User: The target is a Rap1a immunity protein domain-containing protein from Oceanospirillaceae, possibly just one domain of it. Its site is a mostly helical surface, facing the strands of a 92-residue minibinder.

Target sequence: MKFIYGLLVATLVMSPLLASESEIETKYHAFGMGVTKCVEVNENIEKEEFQFVLKVWLTGYMTAVNSILNKHSIGLSGPDIGRSIEAIRSYCTVPSNEQGSISEAAETYWRGRINEMTTTVAQ

Starting binder: MTEEEIESLKRKAKALVIDYIKSQGIDVTEDDEFDISVKAKADKDGEYYNIYADVYAEKSGYYAPYLLRYIPSDGPTLKLFLFNGSIITERL

A model of the two together, with the target as the first chain:
């Protein structure tokens, strides 16, 4: 449990800086749909079965994020489901992300969303 | 299936999903937003239809995707697949 969230936060903060400077092969634990590669996403994202499994995975993930965000009176809602799918689609269309995964694409969207919500709450 | 048959099936799927969600103590009604699609499938045992019902119940803060299956050759039947592995079956 801490492994996923710790990797997401630490990886997002540190990985872009380190990964852009060198190729680092690391192994970390992602679960379920999250391990699916962008090559497979690009082939399947329009299929109803694929989207159903993706939505199940996303809503579980969003619930976990909300359980953490609850202390700050902010949270993800229904519109974020569709926005997450679009973010994953967009991430995977970038050629350099071909070896990326659904979990990495979701991290990119969620980091930005959490930043937005945290900044807005300060107001 | 005809457009009329598809729309009738969507209404039955929606009703079954609403009944289930209500049985879990969650306030959902026909006025909430639902996105329902029906996709024809075939295997060795014949034709069936997957029904993908996405629930966007903003008032209750309840958002969930559901899978149902319509099997014309079995009665016919409409099945709702639950995350706990149970299946609610409605004979049509």
């Amino acid at each position: 449990m801490k492994f996923i969230y710790g990797l997401l936060v630490a990886t997002l903060v540190m990985s872009p800086l380190l990964a852009s400077e060198s190729e680092i092969e690391t192994k970390y634990h992602a679960f379920g749909m999250g391990v699916t590669k962008c090559v497979e996403v690009n082939e399947n994202i329009e299929k109803e079965e694929f989207q159903f499994v993706l939505k199940v995975w996303l809503t579980g993930y969003m619930t976990a994020v909300n359980s953490i965000l609850n202390k700050h009176s902010i949270g993800l809602s229904g519109p974020d489901i569709g926005r997450s799918i679009e973010a994953i689609r967009s991430y995977c269309t970038v050629p350099s992300n071909e070896q990326g995964s659904i979990s990495e694409a979701a991290e990119t969207y969620w980091r930005g969303r959490i930043n937005e919500m945290t900044t807005t709450v300060a107001q | 299936m005809t457009e009329e048959e598809i729309e009738s099936l969507k209404r039955k799927a929606k009703a079954l999903v609403i009944d289930y969600i209500k049985s879990q103590g969650i306030d959902v009604t026909e006025d909430d937003e639902f996105d329902i699609s029906v996709k024809a499938k075939a295997d060795k045992d014949g034709e069936y239809y997957n029904i993908y019902a996405d629930v966007y119940a903003e008032k209750s803060g309840y958002y969930a995707p559901y899978l149902l299956r319509y099997i014309p050759s079995d009665g016919p039947t409409l099945k709702l697949f639950l995350f706990n592995g149970s299946i609610i079956t409605e004979r049509l």

How do they meet?

Advisor: Every structure and binding outcome here is computed, and none is measured. Binder Tyr52, Pro65 and Leu67 surround target Phe52, while binder Tyr56 and Tyr63 lie against target Gly78. Binder Lys41 and Asp54 form salt bridges with target Glu49 and Lys55, respectively.

User: Binder Leu67 rests on target Phe52. Where does L67K stand relative to the starting design?

Advisor: Ahead in predicted binding, so it becomes the baseline, the design on which further mutations are made. Lys67 still touches target Phe52 and adds a salt bridge to Glu49, which also gains a hydrogen bond from binder Tyr52. Lysine probably suits this spot by combining a greasy stem with a charged tip.

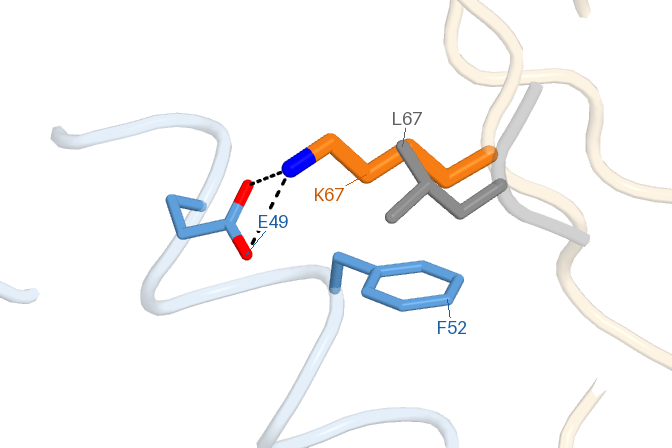
L67K beside target Glu49 and Phe52, with the old side chain gray, the new one orange and target residues blue. These views use one predicted model apiece and draw its polar contacts as dashes; the description keeps to bonds found in a majority of the models.

User: Binder Asp54 pairs with target Lys55, and binder Pro65 nestles against Phe52, Lys55 and Val56. Would D54L/P65N bind more weakly than the baseline, or more strongly?

Advisor: Much more weakly, by prediction. No reliable binding arrangement emerges. Losing a charge pair and putting a polar amide against hydrophobic residues could both contribute.

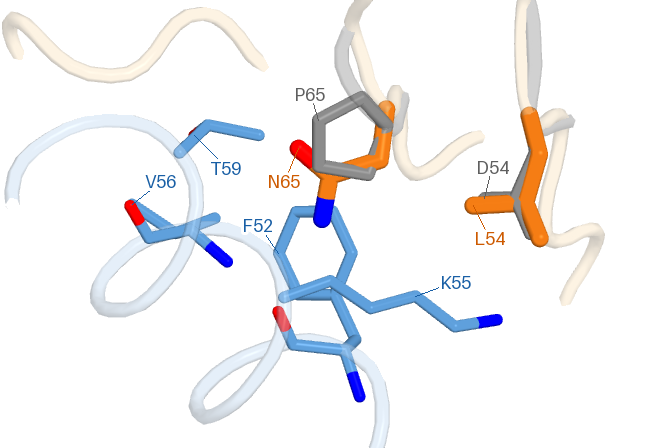
D54L/P65N laid onto the earlier design's pose, with target Phe52, Lys55, Val56 and Thr59.

User: Binder Lys39 touches target Glu48, binder Tyr56 and Tyr63 meet Gly78, and binder Pro65 covers the Phe52 patch. True or false: K39G/Y56D/Y63N/P65A changes binding very little.

Advisor: False; predicted binding deteriorates sharply. The binder cannot be placed with confidence. Every replacement is smaller, so the design probably loses too much packing surface.

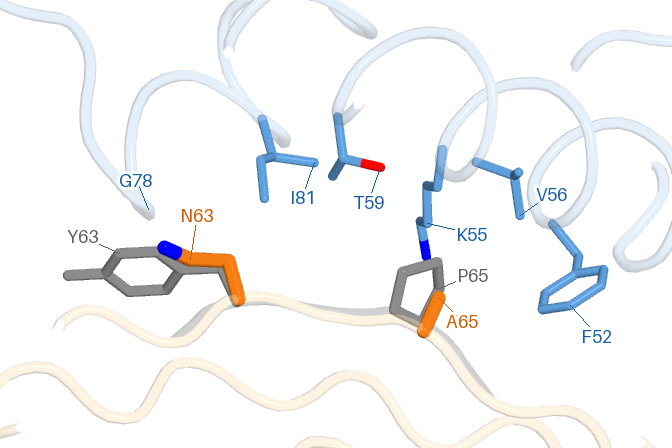
P65A and Y63N on the earlier pose, with target Phe52, Lys55, Val56, Thr59, Gly78 and Ile81.

User: Binder Tyr52 lies against target Glu48 and Phe52 and hydrogen-bonds to Glu49, while binder Tyr63 meets Gly78. What is the expected outcome of Y52N/Y63T?

Advisor: Probably greatly diminished binding, with no dependable model of the complex. Short polar side chains may be unable to span the gaps that the rings fill.

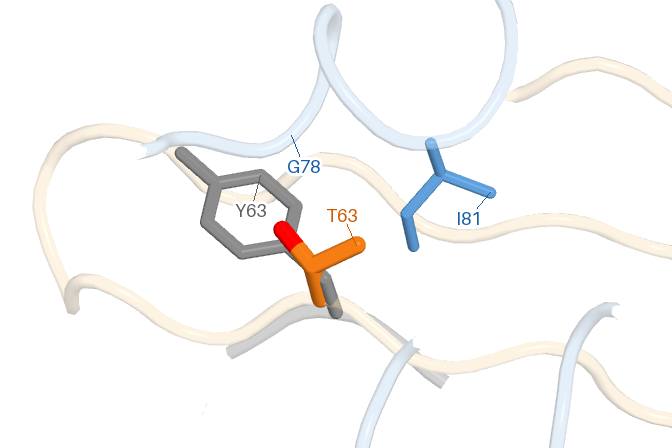
Y63T beside target Gly78 and Ile81.

User: Binder Phe34, Ser37, Ser73 and Asn84 have no consistent target contact. Is binding enhanced by F34W/S37K/S73N/N84D?

Advisor: Yes, it is predicted to be, and this becomes the baseline. Only Lys37 among the new residues engages the target, forming a salt bridge with Glu48. Binder Lys39 leaves that glutamate, and binder Tyr63 gains contact with target Thr59. The bridge is a plausible cause, though its effect is not isolated.

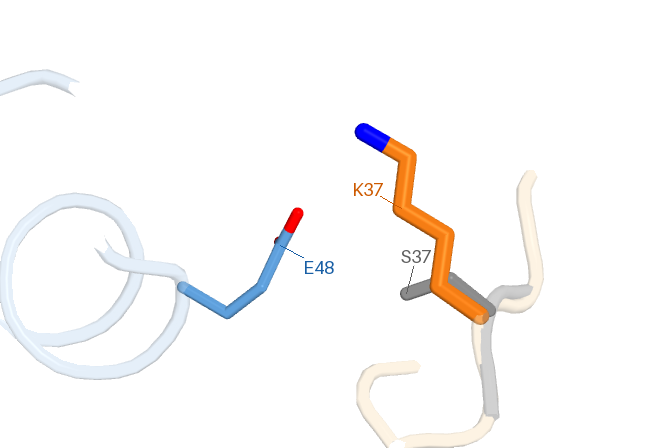
S37K beside target Glu48.

User: Binder Tyr52 hydrogen-bonds to target Glu49, and binder Asp54 pairs with Lys55. Where does Y52F/D54V stand against the baseline?

Advisor: Far behind in the prediction, which finds no convincing placement. Phenylalanine lacks the hydroxyl and valine the charge, suggesting that at least one of these polar interactions matters.

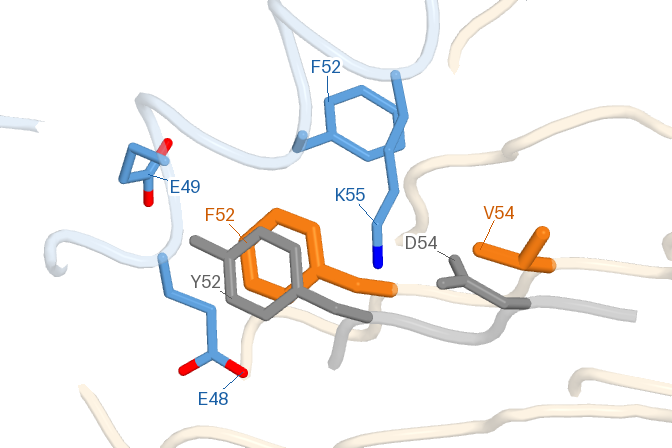
Y52F/D54V with target Glu48, Glu49, Phe52 and Lys55.

User: Binder Lys37 pairs with target Glu48, and binder Tyr63 now rests on Thr59 and Ile81. Would K37W/Y63D bind more weakly or more strongly?

Advisor: More weakly, the prediction suggests. Trp37 only grazes target Lys55, while Asp63 touches Ile81 and hydrogen-bonds to its backbone. That bond apparently cannot make up for losing the Glu48 bridge and the Thr59 contact.

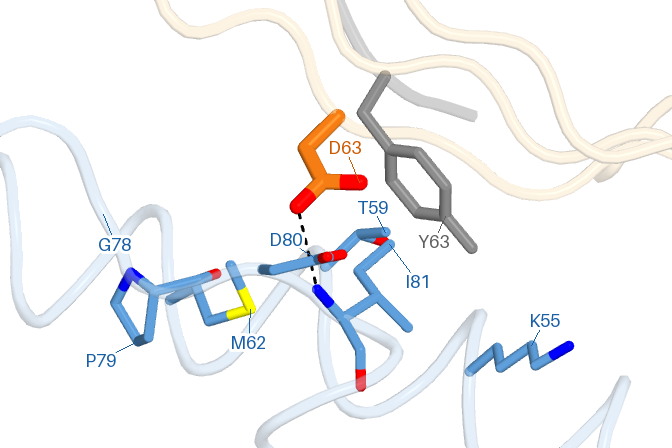
Y63D with nearby target residues, including Thr59, Gly78 and Ile81.

User: Binder Tyr52 contacts target Glu48, Glu49 and Phe52, and binder Tyr56 covers Gly78. True or false: Y52E/Y56F changes binding very little.

Advisor: False; computed binding falls steeply, and the binder's position becomes uncertain. Glu52 would put a negative charge beside the target's glutamates, a likelier problem than the lost hydroxyl at 56, though the two are not separated.

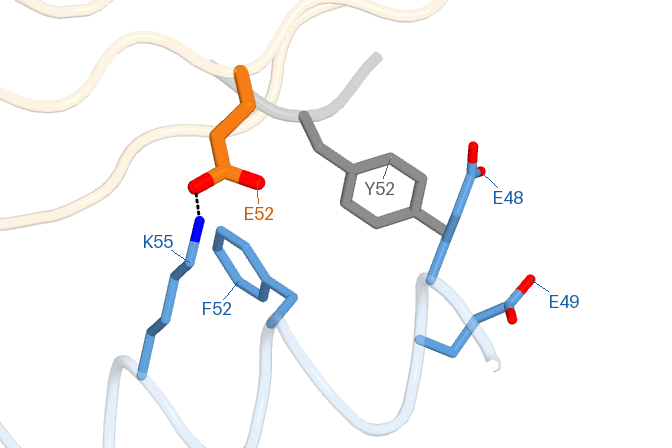
Y52E with target Glu48, Glu49, Phe52 and Lys55.

User: In the baseline, neither binder Lys41 nor Ala53 keeps a steady hold on the target. What is expected of K41E/A53I?

Advisor: Probably improved binding, and both mutations carry forward. Neither new residue makes a lasting target contact, although binder Tyr56 now reaches target Pro79. A subtle adjustment of the sheet is possible, but the contacts do not directly explain the gain.

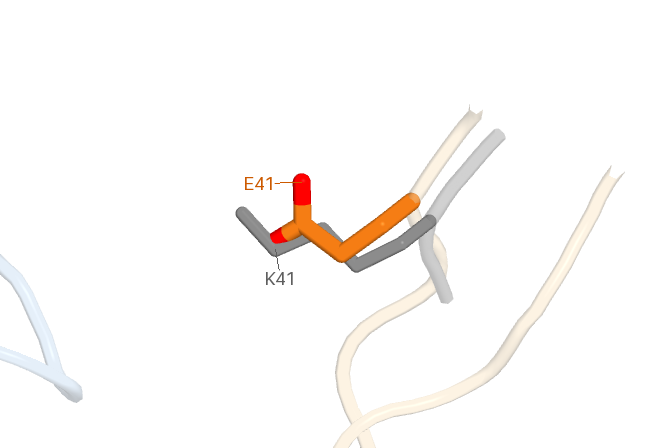
K41E, with no target residue close enough to be drawn.

User: Binder Lys39 currently has no stable target partner. Does K39R enhance binding?

Advisor: No, predicted binding is essentially unaltered, so Lys39 stays. Arg39 lies against target Glu48 and forms a salt bridge with it, perhaps adding little because binder Lys37 already pairs with that charge.

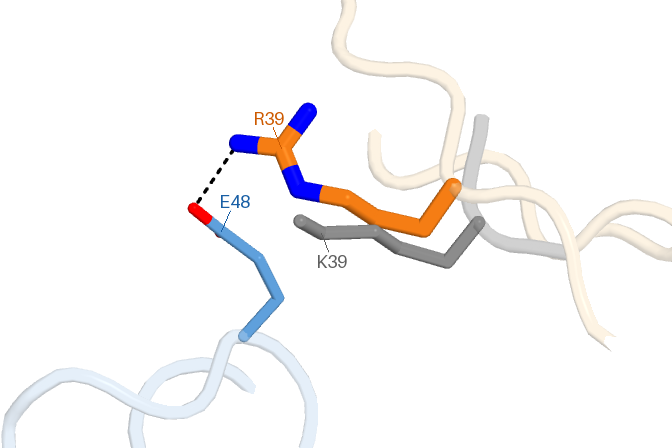
K39R beside target Glu48.

User: Binder Tyr52 and Lys67 both engage target Glu49 and Phe52. Where does Y52M/K67E stand against the baseline?

Advisor: Far behind in predicted binding, without a well-defined complex. Methionine cannot reproduce the tyrosine's hydrogen bond, and Glu67 would likely repel target Glu49.

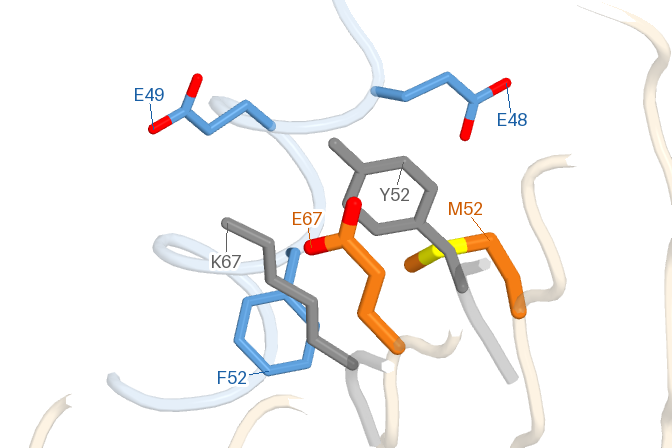
Y52M/K67E with target Glu48, Glu49 and Phe52.

User: Binder Tyr56 lies across target Gly78 and Pro79. Would Y56K make binding weaker or stronger?

Advisor: Weaker, according to the prediction. Lys56 merely brushes target Gly78 and loses Pro79. Glycine leaves the backbone exposed, and a flat ring probably covers it better than a flexible, charged chain.

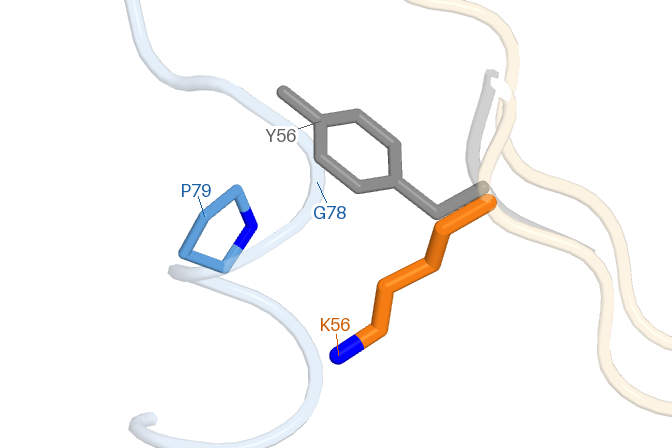
Y56K beside target Gly78 and Pro79.

User: Binder Tyr56 covers that same patch, and binder Pro65 meets target Phe52, Lys55 and Val56. True or false: Y56E/P65E changes binding very little.

Advisor: False; modelled binding deteriorates badly, leaving no trustworthy arrangement. Both glutamates would face largely nonpolar surface, where burying a charge is probably costly even with target Lys55 nearby.

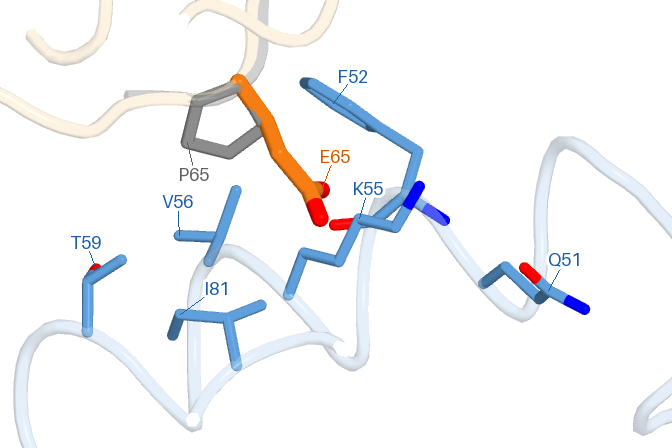
P65E on the earlier pose, with target residues including Phe52, Lys55 and Val56.

User: Binder Asp54 pairs with target Lys55, binder Tyr56 and Pro65 cover the Gly78 and Phe52 patches, and binder Phe83 grazes Val56. What is the expected outcome of D54Y/Y56E/P65V/F83M?

Advisor: Probably much diminished binding. The prediction settles on no clear complex. Losing the salt bridge and the ring at 56 could explain it, but the blame cannot be divided among the mutations.

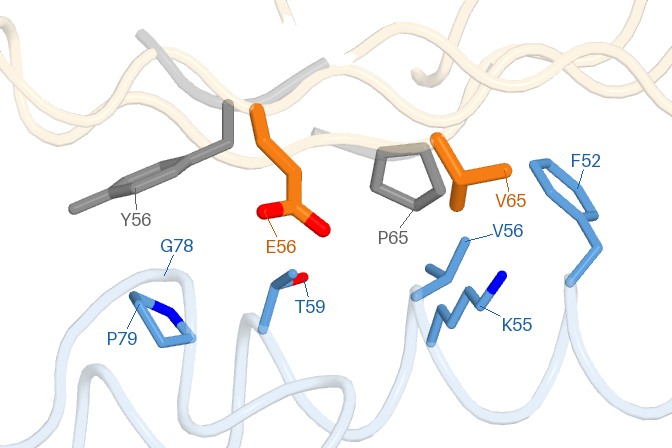
P65V and Y56E on the earlier pose, with target Phe52, Lys55, Val56, Thr59, Gly78 and Pro79.

User: Binder Asp54 both touches target Lys55 and pairs with its charge. Is binding enhanced by D54T?

Advisor: No, predicted binding is diminished. Thr54 hydrogen-bonds to target Lys55, and binder Asp35 takes over the salt bridge. Binder Tyr56 trades target Pro79 for Ile81, and binder Tyr63 loses Thr59. A negative charge at 54 itself seems to seat the interface better.

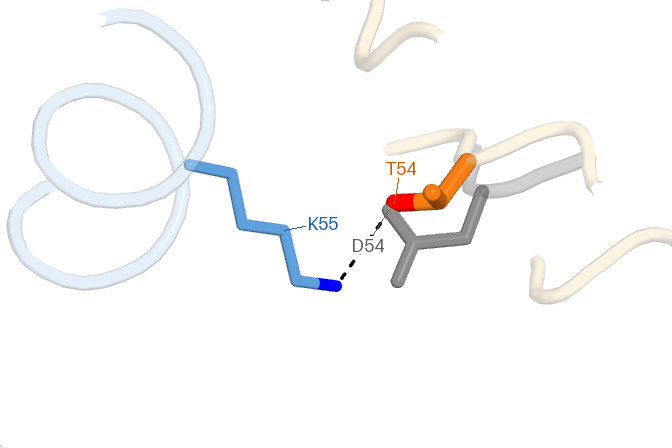
D54T beside target Lys55.

User: Binder Lys37 bridges to target Glu48, and binder Tyr66 only skims Phe52. Where does K37A/Y66W stand against the baseline?

Advisor: Far behind, as computed. Ala37 hardly reaches target Glu48, Trp66 still only skims Phe52, and binder Tyr56 loses Pro79. The missing bridge is a likely contributor, though the bulky tryptophan may also disturb the binder.

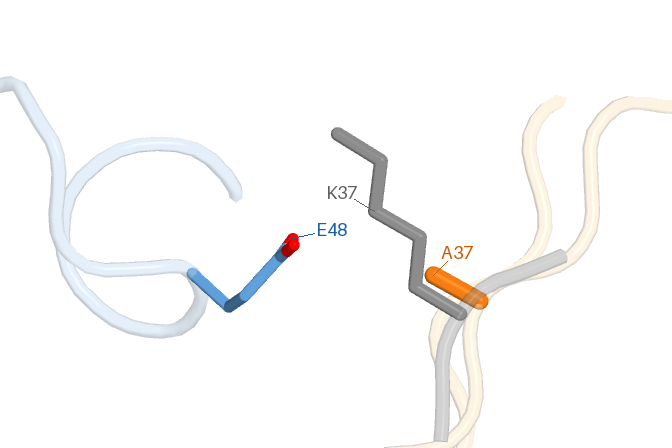
K37A beside target Glu48.

User: Binder Asp54 pairs with target Lys55, and binder Tyr63 rests on Thr59 and Ile81. Would D54P/Y63F bind more weakly or more strongly?

Advisor: Much more weakly, by prediction. Pro54 scarcely meets target Lys55, Phe63 keeps only Ile81, and binder Lys37 loses its bridge to Glu48. Besides removing a charge, proline may distort this strand, since it lacks the backbone hydrogen used in sheet pairing.

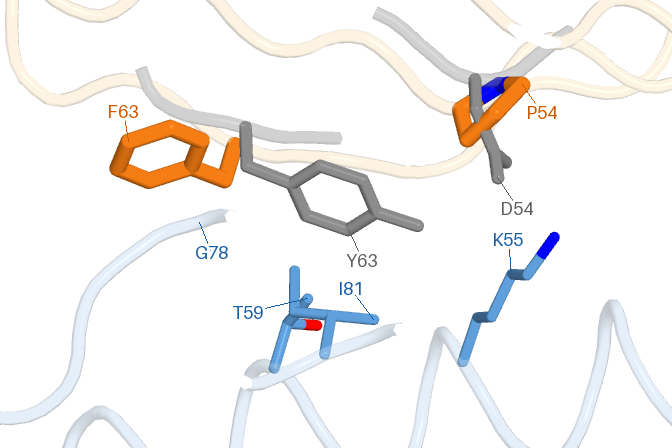
D54P/Y63F with target Lys55, Thr59, Gly78 and Ile81.

User: Binder Ala64 has no regular target contact, and binder Phe83, in a loop, brushes target Val56. True or false: A64S/F83D changes binding very little.

Advisor: False; predicted binding improves, making this the baseline. Neither Ser64 nor Asp83 holds onto the target, so the contacts leave the gain unexplained. Aspartate may simply suit a loop better than a little-used hydrophobic ring.

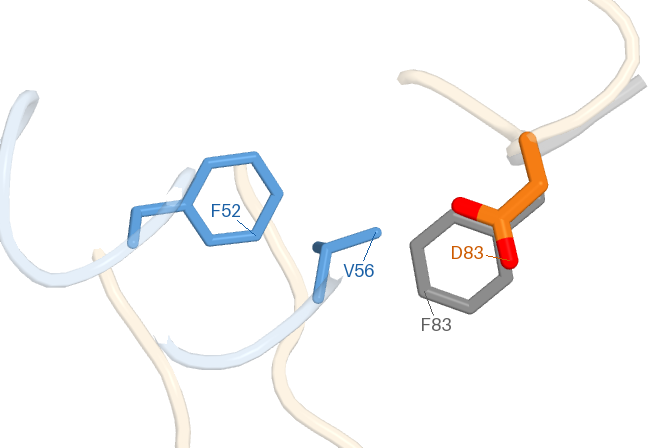
F83D with target Phe52 and Val56.

User: Binder Asp54 pairs with target Lys55, while binder Lys67 pairs with Glu49 and touches Phe52. What is expected of D54N/K67Y?

Advisor: Probably severely diminished binding, with no credible placement of the binder. Both replacements can hydrogen-bond, but neutral groups apparently cannot stand in for these charges together.

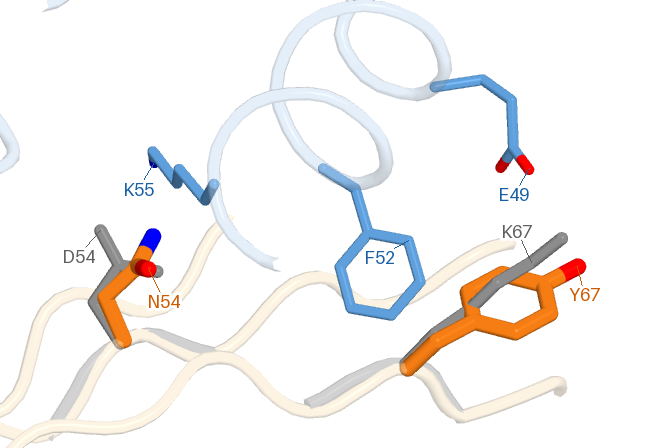
D54N/K67Y on the earlier pose, with target Glu49, Phe52 and Lys55.

User: Which design is best overall?

Advisor: The one carrying F34W/S37K/K41E/A53I/A64S/L67K/S73N/F83D/N84D. It is predicted to bind far better than the start, and its interface is modelled with confidence.

Final binder: MTEEEIESLKRKAKALVIDYIKSQGIDVTEDDEWDIKVKAEADKDGEYYNIYIDVYAEKSGYYSPYKLRYIPNDGPTLKLFLDDGSIITERL

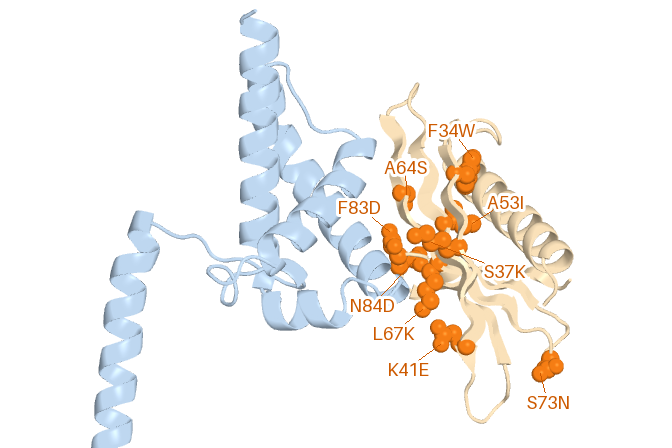
The final complex, with the target pale blue, the binder pale orange and side chains that differ from the start as orange spheres.

User: What does this target want from a binder?

Advisor: The predictions favor close packing bordered by matched charges. On the binder, that means Lys37 for target Glu48, Asp54 for target Lys55, and Lys67 for target Glu49 and Phe52. They also favor binder Tyr52, whose ring meets target Phe52 while it hydrogen-bonds to Glu49, and compact, nonpolar Pro65 against target Phe52, Lys55 and Val56. Binder Tyr56 and Tyr63 supply broad rings for the target surface formed by Thr59, Gly78, Pro79 and Ile81. Single mutations support the choices at 54, 56 and 67, while the others rest on combined changes.

The predictions disfavor removing those salt bridges, shrinking the tyrosines, placing acids at binder positions 52, 56, 63, 65 or 67, and putting proline at 54. Another positive partner for target Glu48 brings no clear predicted benefit, whereas changes outside the direct contacts can help.